The target is the cell wall hydrolase SleB domain-containing protein from Eubacteriales.

Target sequence: MSESDIRLLARLITAEARGQPYAGQVAVGAVVMNRMRSKSFPDSVRAVIYQPGQFEPVANGHINTEPTETALKAARAAAAGEDPTGGALYFFNPAKTSNAFLWRRPHKVTIGDHRFTS

Starting minibinder sequence: GIKIKLRYDEKKKVYIVEVTDPKGIIYNYKIEDPTIVAKLLANLVAYALSEEAADKALEKLLKLVKENKGKSPKEILRKMAELLKDLIDIRFVQ

Here is the predicted structure of the unmutated complex.
């Protein structure tokens, strides 16, 4: 992964998980890394993040905000292979989402406010 | 693949990038800054084709935005669509 890919991943983590525990920030990064290795998703960080309809920060422009130092650290950890989710491909905040597709997916772990699923 | 329509909302002063995915689901991106439009389009090229195509597209799109500073938003979008038409399914809509 290039430095620009790590910074893009950190911007996503910042937009999705600012204020979450560090493990939750690594976990958001790990979901992107796990998708890259999955046949069901694109095979680059940029393509996974910009896949239409996948991440709200892309749609609302928050992806263009500078990353926090914590999110940069989490992005590098995820890029190095850290995955506190055991291979999750999705995450959501159960307090904010009633999406049946996400709720039906097999639960892997809850970290902070996020439920991570296969 | 994806289909992209570009338009400009004169009342709200925003660029609209409409993306239709292969299942027919439509996503709308509302953007005030044409530099951000250029970046979004390049990243959609990365999704649809490749990293290499996206990097080349971004370079050309940023140059286009810079060279057309002060020109109408619709002219900028028309030129963006023309620049990318051979790479992806994209068009400018009045």
């Amino acid at each position: 992964m290039s430095e620009s890919d790590i910074r893009l991943l950190a911007r996503l983590i910042t937009a999705e998980a600012r204020g979450q525990p560090y493990a939750g920030q690594v976990a958001v990064g790990a979901v992107v890394m796990n998708r890259m290795r999955s046949k069901s998703f694109p095979d680059s960080v940029r393509a996974v993040i910009y896949q239409p309809g996948q991440f709200e920060p892309v749609a609302n422009g928050h992806i263009n905000t500078e990353p926090t130092e914590t999110a940069l650290k989490a992005a590098r950890a995820a890029a190095a292979g850290e995955d506190p989710t055991g291979g999750a491909l999705y995450f959501f905040n159960p307090a904010k989402t009633s999406n049946a597709f996400l709720w039906r997916r097999p639960h892997k772990v809850t970290i902070g406010d996020h439920r991570f699923t296969s | 693949g994806i289909k992209i329509k570009l338009r400009y909302d004169e009342k709200k002063k925003v660029y609209i990038v409409e993306v239709t995915d292969p299942k027919g689901i439509i996503y709308n991106y509302k953007i005030e800054d044409p530099t951000i439009v250029a970046k979004l389009l390049a990243n959609l090229v990365a999704y649809a084709l490749s990293e290499e195509a996206a990097d080349k597209a971004l370079e050309k799109l940023l140059k286009l935005v810079k060279e057309n500073k002060g020109k109408s938003p619709k002219e900028i979008l028309r030129k963006m669509a023309e620049l990318l038409k051979d790479l992806i399914d994209i068009r400018f809509v009045q």

All structures and binding outcomes here come from computed predictions of the interface, and none has been tested by experiment.

## Mutant 1: Asn43→Trp

Asn43→Trp, applied to the starting design, yields a far looser predicted binder. Asn43, in the binder's first helix, lies against target Arg46 and Tyr50 and hydrogen bonds to the tyrosine. With tryptophan there, the complex cannot be modelled with confidence. The indole is probably too large for a site that suits a small amide. The starting design remains the incumbent.

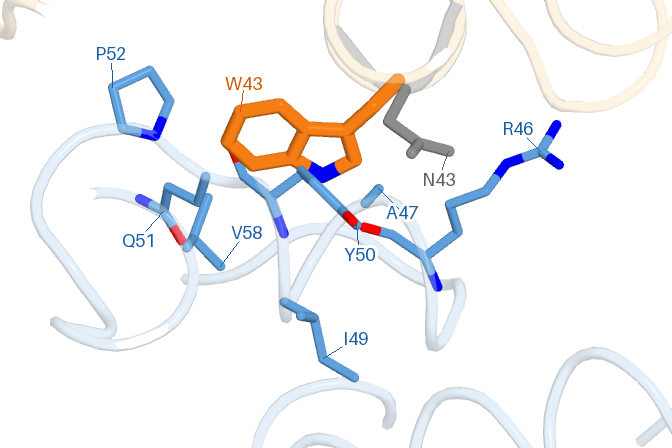
Asn43→Trp overlaid on the earlier pose near target Arg46, Tyr50 and Val58, with the old side chain gray, the new one orange and target residues blue. In every panel, a dashed line is a polar contact in that particular model; the description keeps to bonds found in a majority of the models.

## Mutant 2: Ile26→Val/Ile31→Lys/Leu40→Phe

The predicted affinity of Ile26→Val/Ile31→Lys/Leu40→Phe is higher than the incumbent's. Position 26, in the third strand, stays off the target, while Lys31 on the same strand gains a hydrogen bond to the backbone of target Ala59. In the first helix, Leu40 rested on target Tyr50, whereas Phe40 covers target Val58 and Ala59, a nonpolar patch suited to an aromatic ring.

The binder also shifts. Its Tyr29 leaves target Val58 and hydrogen bonds to the backbone of target Gly53, its Ile36 and Lys39 reach target Asn60 and Gly61, and its Asn43 and Ala46 stop packing against target Arg46. This comparison cannot divide the credit, and all three mutations pass into the new incumbent.

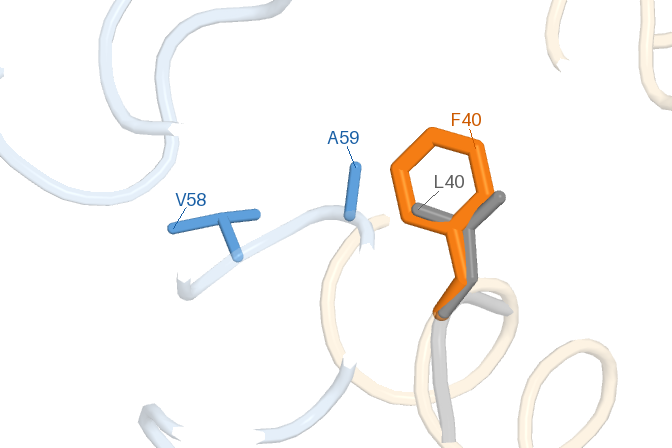
Leu40→Phe beside target Val58 and Ala59, with the old binder overlaid on the new pose.

## Mutant 3: Phe40→Leu/Tyr47→Phe/Glu51→Lys

Phe40→Leu/Tyr47→Phe/Glu51→Lys brings a large decrease in predicted binding, and no reliable pose emerges. The ring covering target Val58 and Ala59 is gone. Tyr47, which lies in the first helix against target Ala47, Tyr50, Gln51 and Pro52, loses its hydroxyl. Glu51, in the second helix, had formed a salt bridge with target Arg11 and a hydrogen bond with target Tyr50, and lysine reverses its charge. Repulsion from the arginine is plausible, but any of the changes could be responsible.

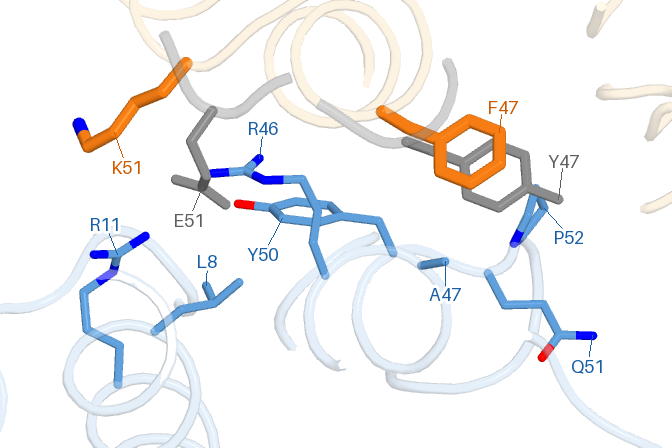
Tyr47→Phe and Glu51→Lys among target Arg11, Arg46, Tyr50 and Pro52.

## Mutant 4: Glu51→Leu

Set against the incumbent, Glu51→Leu ranks far lower for predicted binding. Leucine can neither pair with target Arg11 nor hydrogen bond to target Tyr50, and it settles against target Ser44 and Arg46 instead. Further along the interface, binder Ile36, Lys39 and Phe40 lose their hold on target Asn60, Gly61 and Val58, respectively. The carboxylate thus appears to help position the whole binder.

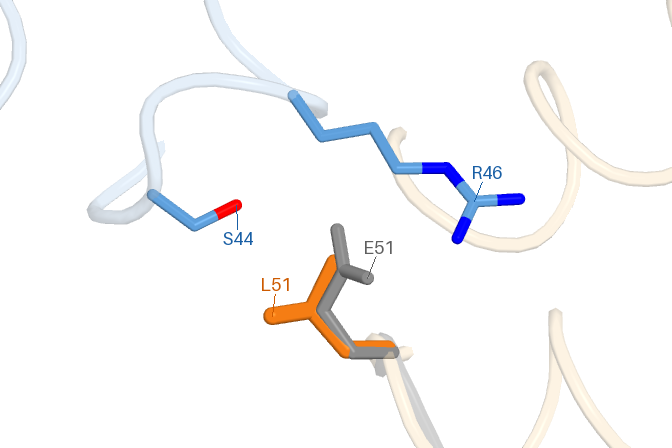
Glu51→Leu near target Ser44 and Arg46, with the old binder overlaid on the new pose.

## Mutant 5: Tyr47→Gly

Tyr47→Gly is predicted to be much worse than the incumbent. The tyrosine spans target Ala47, Tyr50, Gln51 and Pro52, and its backbone hydrogen bonds to target Arg46. Glycine only grazes this surface. Binder Ile2 finds target Pro52, but packing by binder Ile36, Lys39 and Glu51 is lost. Removing the ring probably leaves a gap, and glycine's flexibility may also weaken the helix.

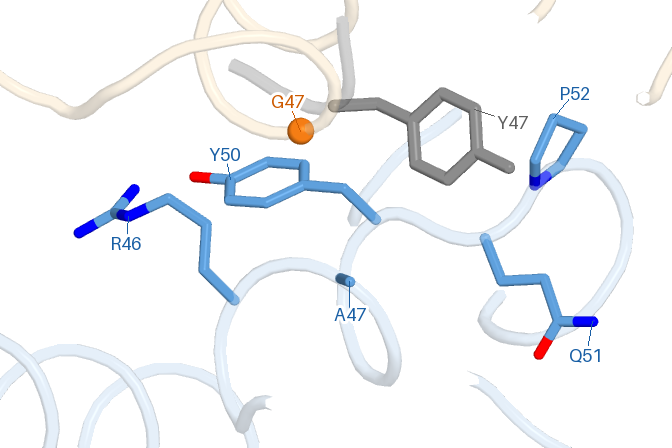
Tyr47→Gly beside target Arg46, Ala47, Tyr50, Gln51 and Pro52.

## Mutant 6: Lys31→Glu

Lys31→Glu yields a tighter predicted binder and becomes the incumbent. The lysine's hydrogen bond to the backbone of target Ala59 disappears, and glutamate makes no lasting contact in its place. Elsewhere, binder Lys39 gains packing against target Asn64. These contacts do not clearly explain the improvement, but they show that the hydrogen bond from position 31 is dispensable.

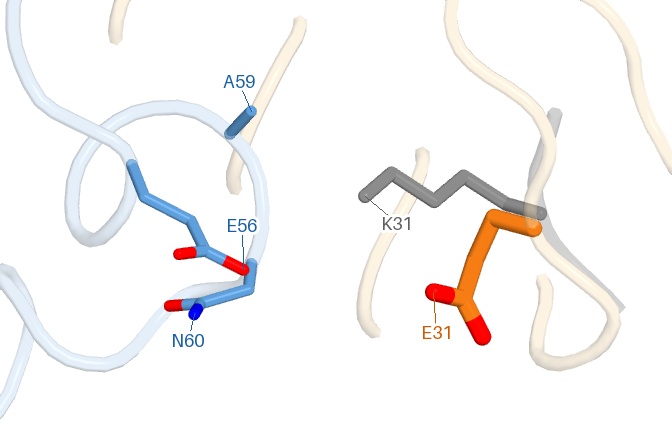
Lys31→Glu near target Glu56, Ala59 and Asn60.

## Mutant 7: Asn43→Phe/Ala46→Asp/Glu51→Met

The modelled affinity of Asn43→Phe/Ala46→Asp/Glu51→Met is far below the incumbent's, and its placement is uncertain. All three binder positions normally touch target Tyr50. Asn43 now also hydrogen bonds to target Asn64 and the backbone of target Val58, which phenylalanine cannot do. Aspartate puts a charge where Ala46 meets the tyrosine, and methionine removes Glu51's hydrogen bond to it. The individual costs cannot be separated here.

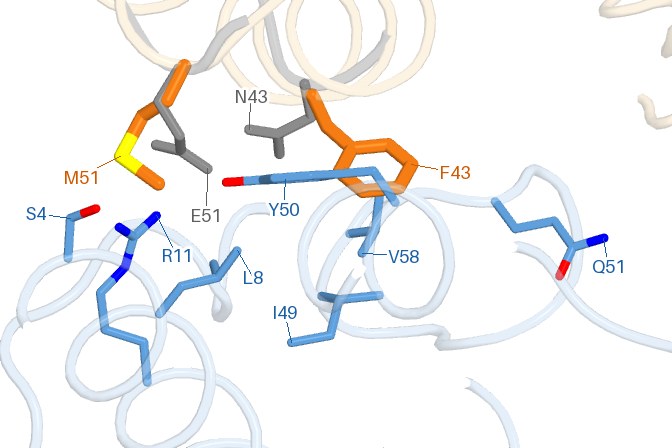
Asn43→Phe and Glu51→Met overlaid on the earlier pose near target Arg11, Tyr50 and Val58.

## Mutant 8: Ala48→Tyr

Ala48→Tyr causes a large drop in predicted binding. Both side chains at this position in the first helix merely brush target Arg46, so the contacts offer no explanation. The larger ring might disturb the binder's own packing.

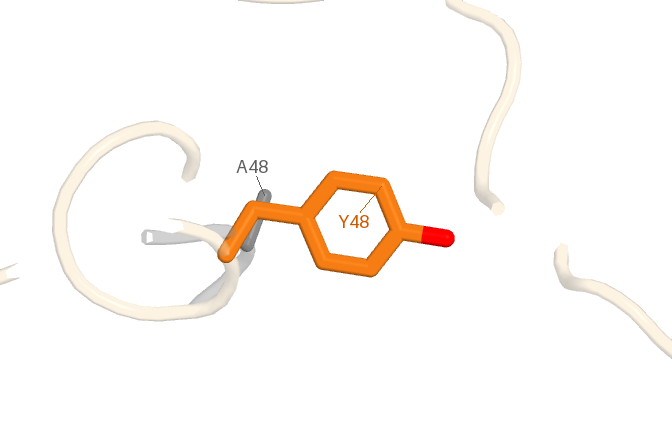
Ala48→Tyr, with no target residue close enough to be drawn.

## Mutant 9: Ile2→Met/Lys39→Ile/Ala46→Ile

Ile2→Met/Lys39→Ile/Ala46→Ile ranks far below the incumbent for computed binding and gives no dependable model of the complex. Ile2, in a loop, has only a glancing contact with target Pro52. Lys39 lies along target Gly61 and Asn64, while Ala46 sits against target Tyr50 with its backbone hydrogen bonded to target Arg46. A branched isoleucine could lack the reach of the lysine or crowd the alanine's site, though neither effect is isolated.

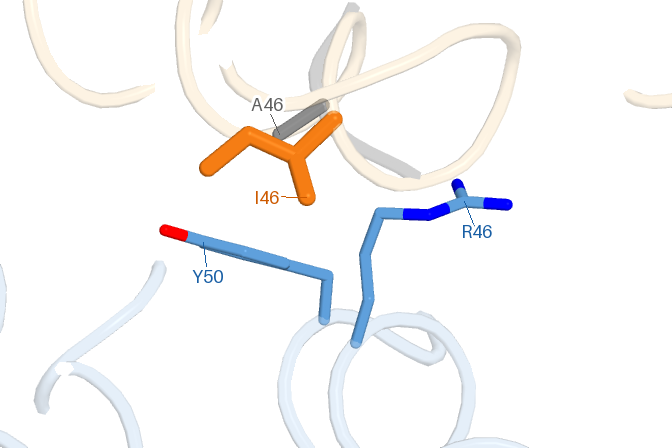
Ala46→Ile overlaid on the earlier pose beside target Arg46 and Tyr50.

## Mutant 10: Ala46→Asp

Ala46→Asp alone is predicted to bind much worse than the incumbent, with no trustworthy pose. An acid near target Arg46 might seem attractive, but the alanine bonds to that residue through its backbone, and its methyl group lies against target Tyr50. So close an approach probably leaves little room for a larger or charged group. This reading also fits mutants 7 and 9.

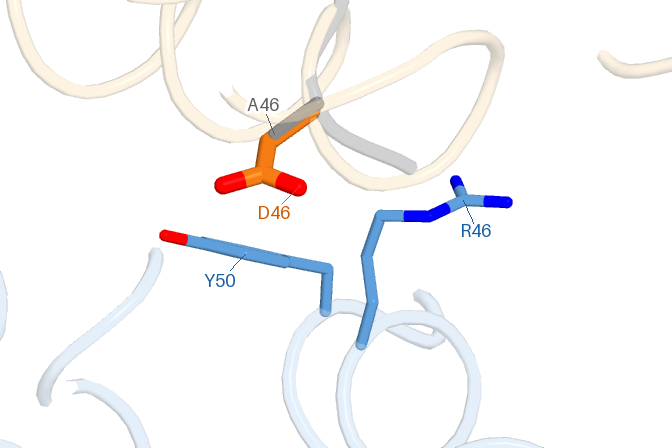
Ala46→Asp overlaid on the earlier pose beside target Arg46 and Tyr50.

## Mutant 11: Lys39→Asp

Lys39→Asp yields a far looser predicted binder. The long lysine reaches target Gly61 and Asn64, whereas the short aspartate only skims target Tyr50. The binder moves: its Tyr29 returns to target Val58 and loses the hydrogen bond to target Gly53, its Phe40 slides from target Val58 toward Tyr50, and its Ile36 leaves target Asn60. Binder Asn43 gains a hydrogen bond to target Arg46. The arrangement resembles the starting one, suggesting that lysine's length or charge helps maintain the newer pose.

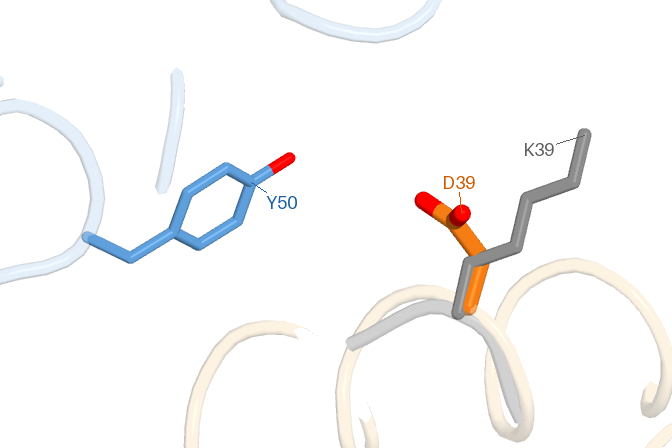
Lys39→Asp near target Tyr50, with the old binder overlaid on the new pose.

## Mutant 12: Ile36→Thr

The predicted affinity of Ile36→Thr is lower than the incumbent's. Both residues, in the first helix, rest against target Asn60, so the contact survives. Threonine is smaller and more polar and probably covers the surface less well. A polar target residue does not always call for a polar partner.

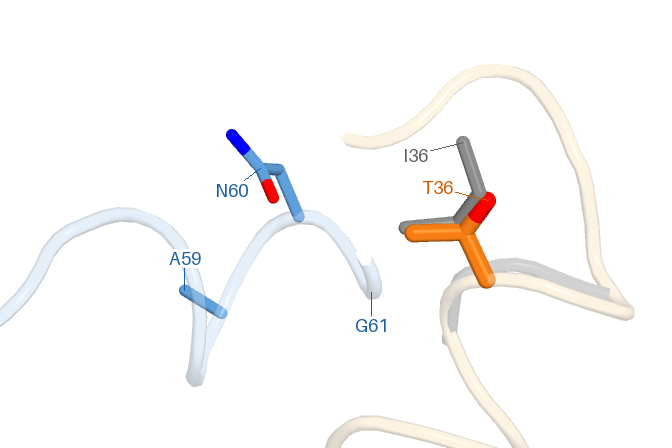
Ile36→Thr beside target Ala59, Asn60 and Gly61.

## Mutant 13: Tyr29→Phe/Lys39→Pro/Tyr47→Met

Tyr29→Phe/Lys39→Pro/Tyr47→Met sharply decreases predicted binding and leaves the pose unresolved. Tyr29, in the third strand, lies on target Ala59 and hydrogen bonds to the backbone of target Gly53, and phenylalanine lacks the hydroxyl for that bond. Proline removes Lys39's reach and may distort the helix. Methionine replaces the broad ring over target Tyr50 and Pro52 with a flexible chain. Each is a plausible liability, but none is tested separately.

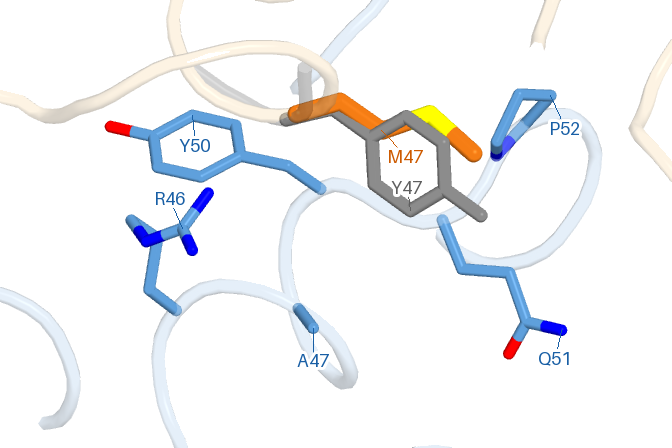
Tyr47→Met overlaid on the earlier pose near target Arg46, Tyr50 and Pro52.

## Mutant 14: Ala54→Lys

Compared with the incumbent, Ala54→Lys ranks higher for predicted binding and takes its place. Ala54, in the second helix, has no persistent contact with the target. Lysine brings a positive charge close to target Arg11, which would ordinarily be unfavorable, so the contacts do not account for the gain. An effect within the binder, such as pairing with Glu51 a helical turn away, is possible but unproven.

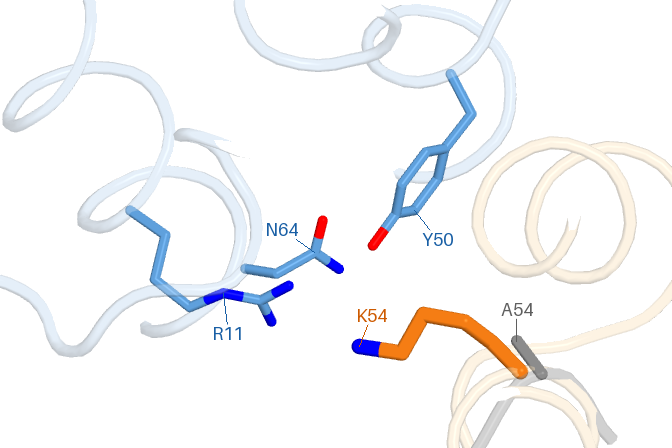
Ala54→Lys near target Arg11, Tyr50 and Asn64.

## Mutant 15: Tyr27→Asn/Ala53→Lys/Val65→Ile

Tyr27→Asn/Ala53→Lys/Val65→Ile is modelled as much worse than the incumbent. Tyr27, in the third strand, lies over target Pro52 and Gly53, and the shorter asparagine loses both, although binder Leu44 moves against the proline. Positions 53 and 65, in the binder's second helix, stay clear of the target before and after. Loss of the ring is the likeliest cause, since aromatic faces pack well on proline, but the other mutations could affect the fold.

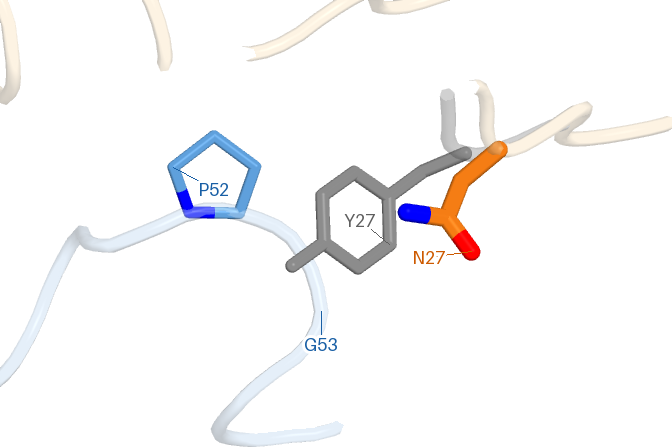
Tyr27→Asn beside target Pro52 and Gly53.

## Mutant 16: Asn43→Gln

Asn43→Gln yields a far looser predicted binder that cannot be placed reliably. Glutamine keeps the amide and adds only a methylene. Asparagine fits against target Tyr50 and Val58 while hydrogen bonding to the Val58 backbone and to target Asn64, and the extra length probably spoils that geometry. Together with the tryptophan and phenylalanine mutants, this points to a tight limit on size.

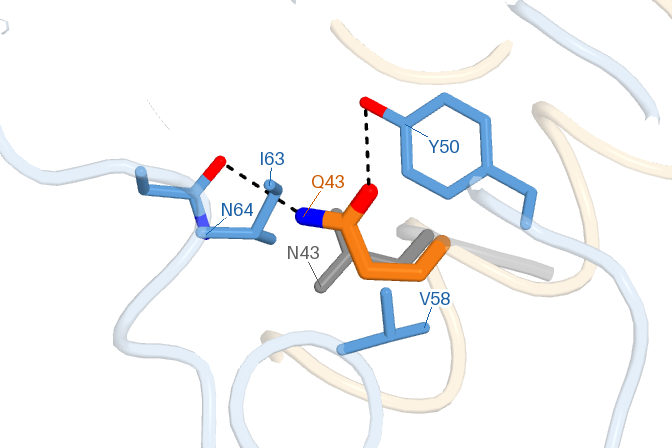
Asn43→Gln overlaid on the earlier pose among target Tyr50, Val58, Ile63 and Asn64.

## Mutant 17: Leu44→Lys

The expected affinity of Leu44→Lys is far lower than the incumbent's, and no convincing complex forms in the model. Leu44, in the first helix, makes only slight contact with target Pro52, too little to explain the loss. Lysine may bury a charge in nonpolar surroundings or unsettle the helix that carries much of the interface.

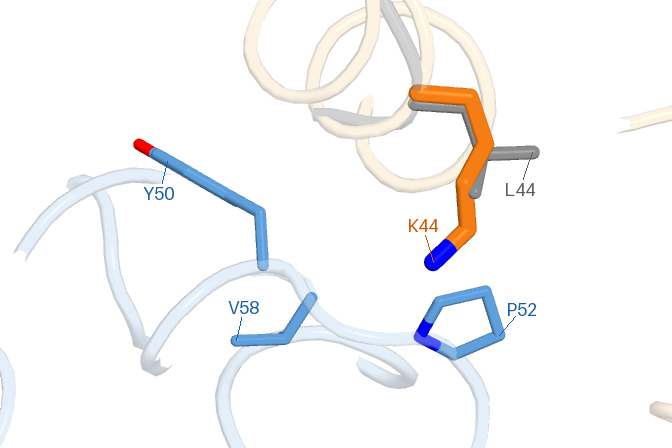
Leu44→Lys near target Tyr50, Pro52 and Val58.

## Mutant 18: Phe40→Leu

Phe40→Leu brings a large decrease in predicted binding. Leucine fails to keep the ring's contact with target Val58 and Ala59. Binder Ile36 and Lys39 lose their packing on target Asn60 and Gly61, and binder Asn43 loses its hydrogen bond to target Asn64. New hydrogen bonds from binder Lys54 to target Tyr50 and Asn64 do not compensate. This isolated reversal supports the inference that Phe40 contributes to the gain in mutant 2.

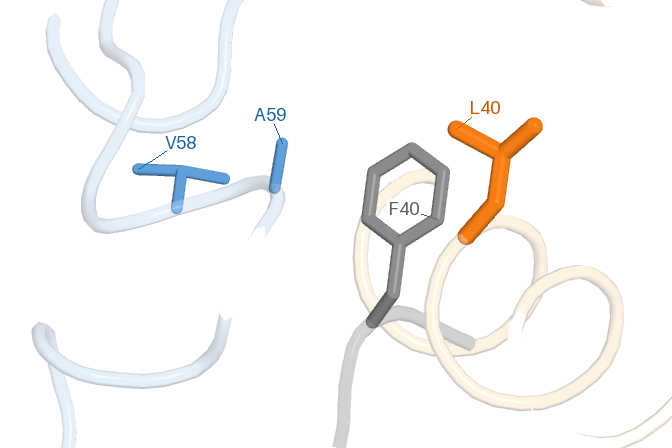
Phe40→Leu beside target Val58 and Ala59.

## What the predictions favor

The best design is mutant 14, which differs from the start by Ile26→Val/Ile31→Glu/Leu40→Phe/Ala54→Lys. It is predicted to bind far better than the starting design, and its interface is modelled with confidence.

Final sequence: GIKIKLRYDEKKKVYIVEVTDPKGIVYNYKEEDPTIVAKFLANLVAYALSEEAKDKALEKLLKLVKENKGKSPKEILRKMAELLKDLIDIRFVQ

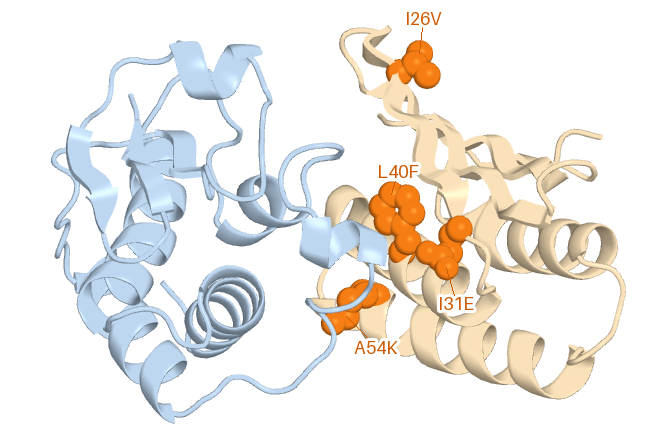
The final complex, with the target pale blue, the binder pale orange and side chains that differ from the start as orange spheres.

The predictions favor a binder whose first helix lays aromatic rings on the target: Phe40 over target Val58 and Ala59, and Tyr47 over target Ala47, Tyr50, Gln51 and Pro52. Between them, the helix needs a short amide at position 43 and a small side chain at position 46. Nonpolar Ile36 and long, basic Lys39 extend the interface to target Asn60 and Gly61.

From the second helix, Glu51 supplies an acid for target Arg11 and a hydrogen bond to target Tyr50. From the sheet, Val19, Tyr27 and Tyr29 cover target Pro52, Gly53 and Ala59, although none is mutated alone. Glu31 and Lys54 are favored for reasons the contacts leave unclear.

On the binder, the models argue against enlarging positions 43, 46 or 48, shrinking the rings at 40 and 47, making position 36 polar, introducing an acid at 39 or a lysine at 44, and removing the carboxylate at 51.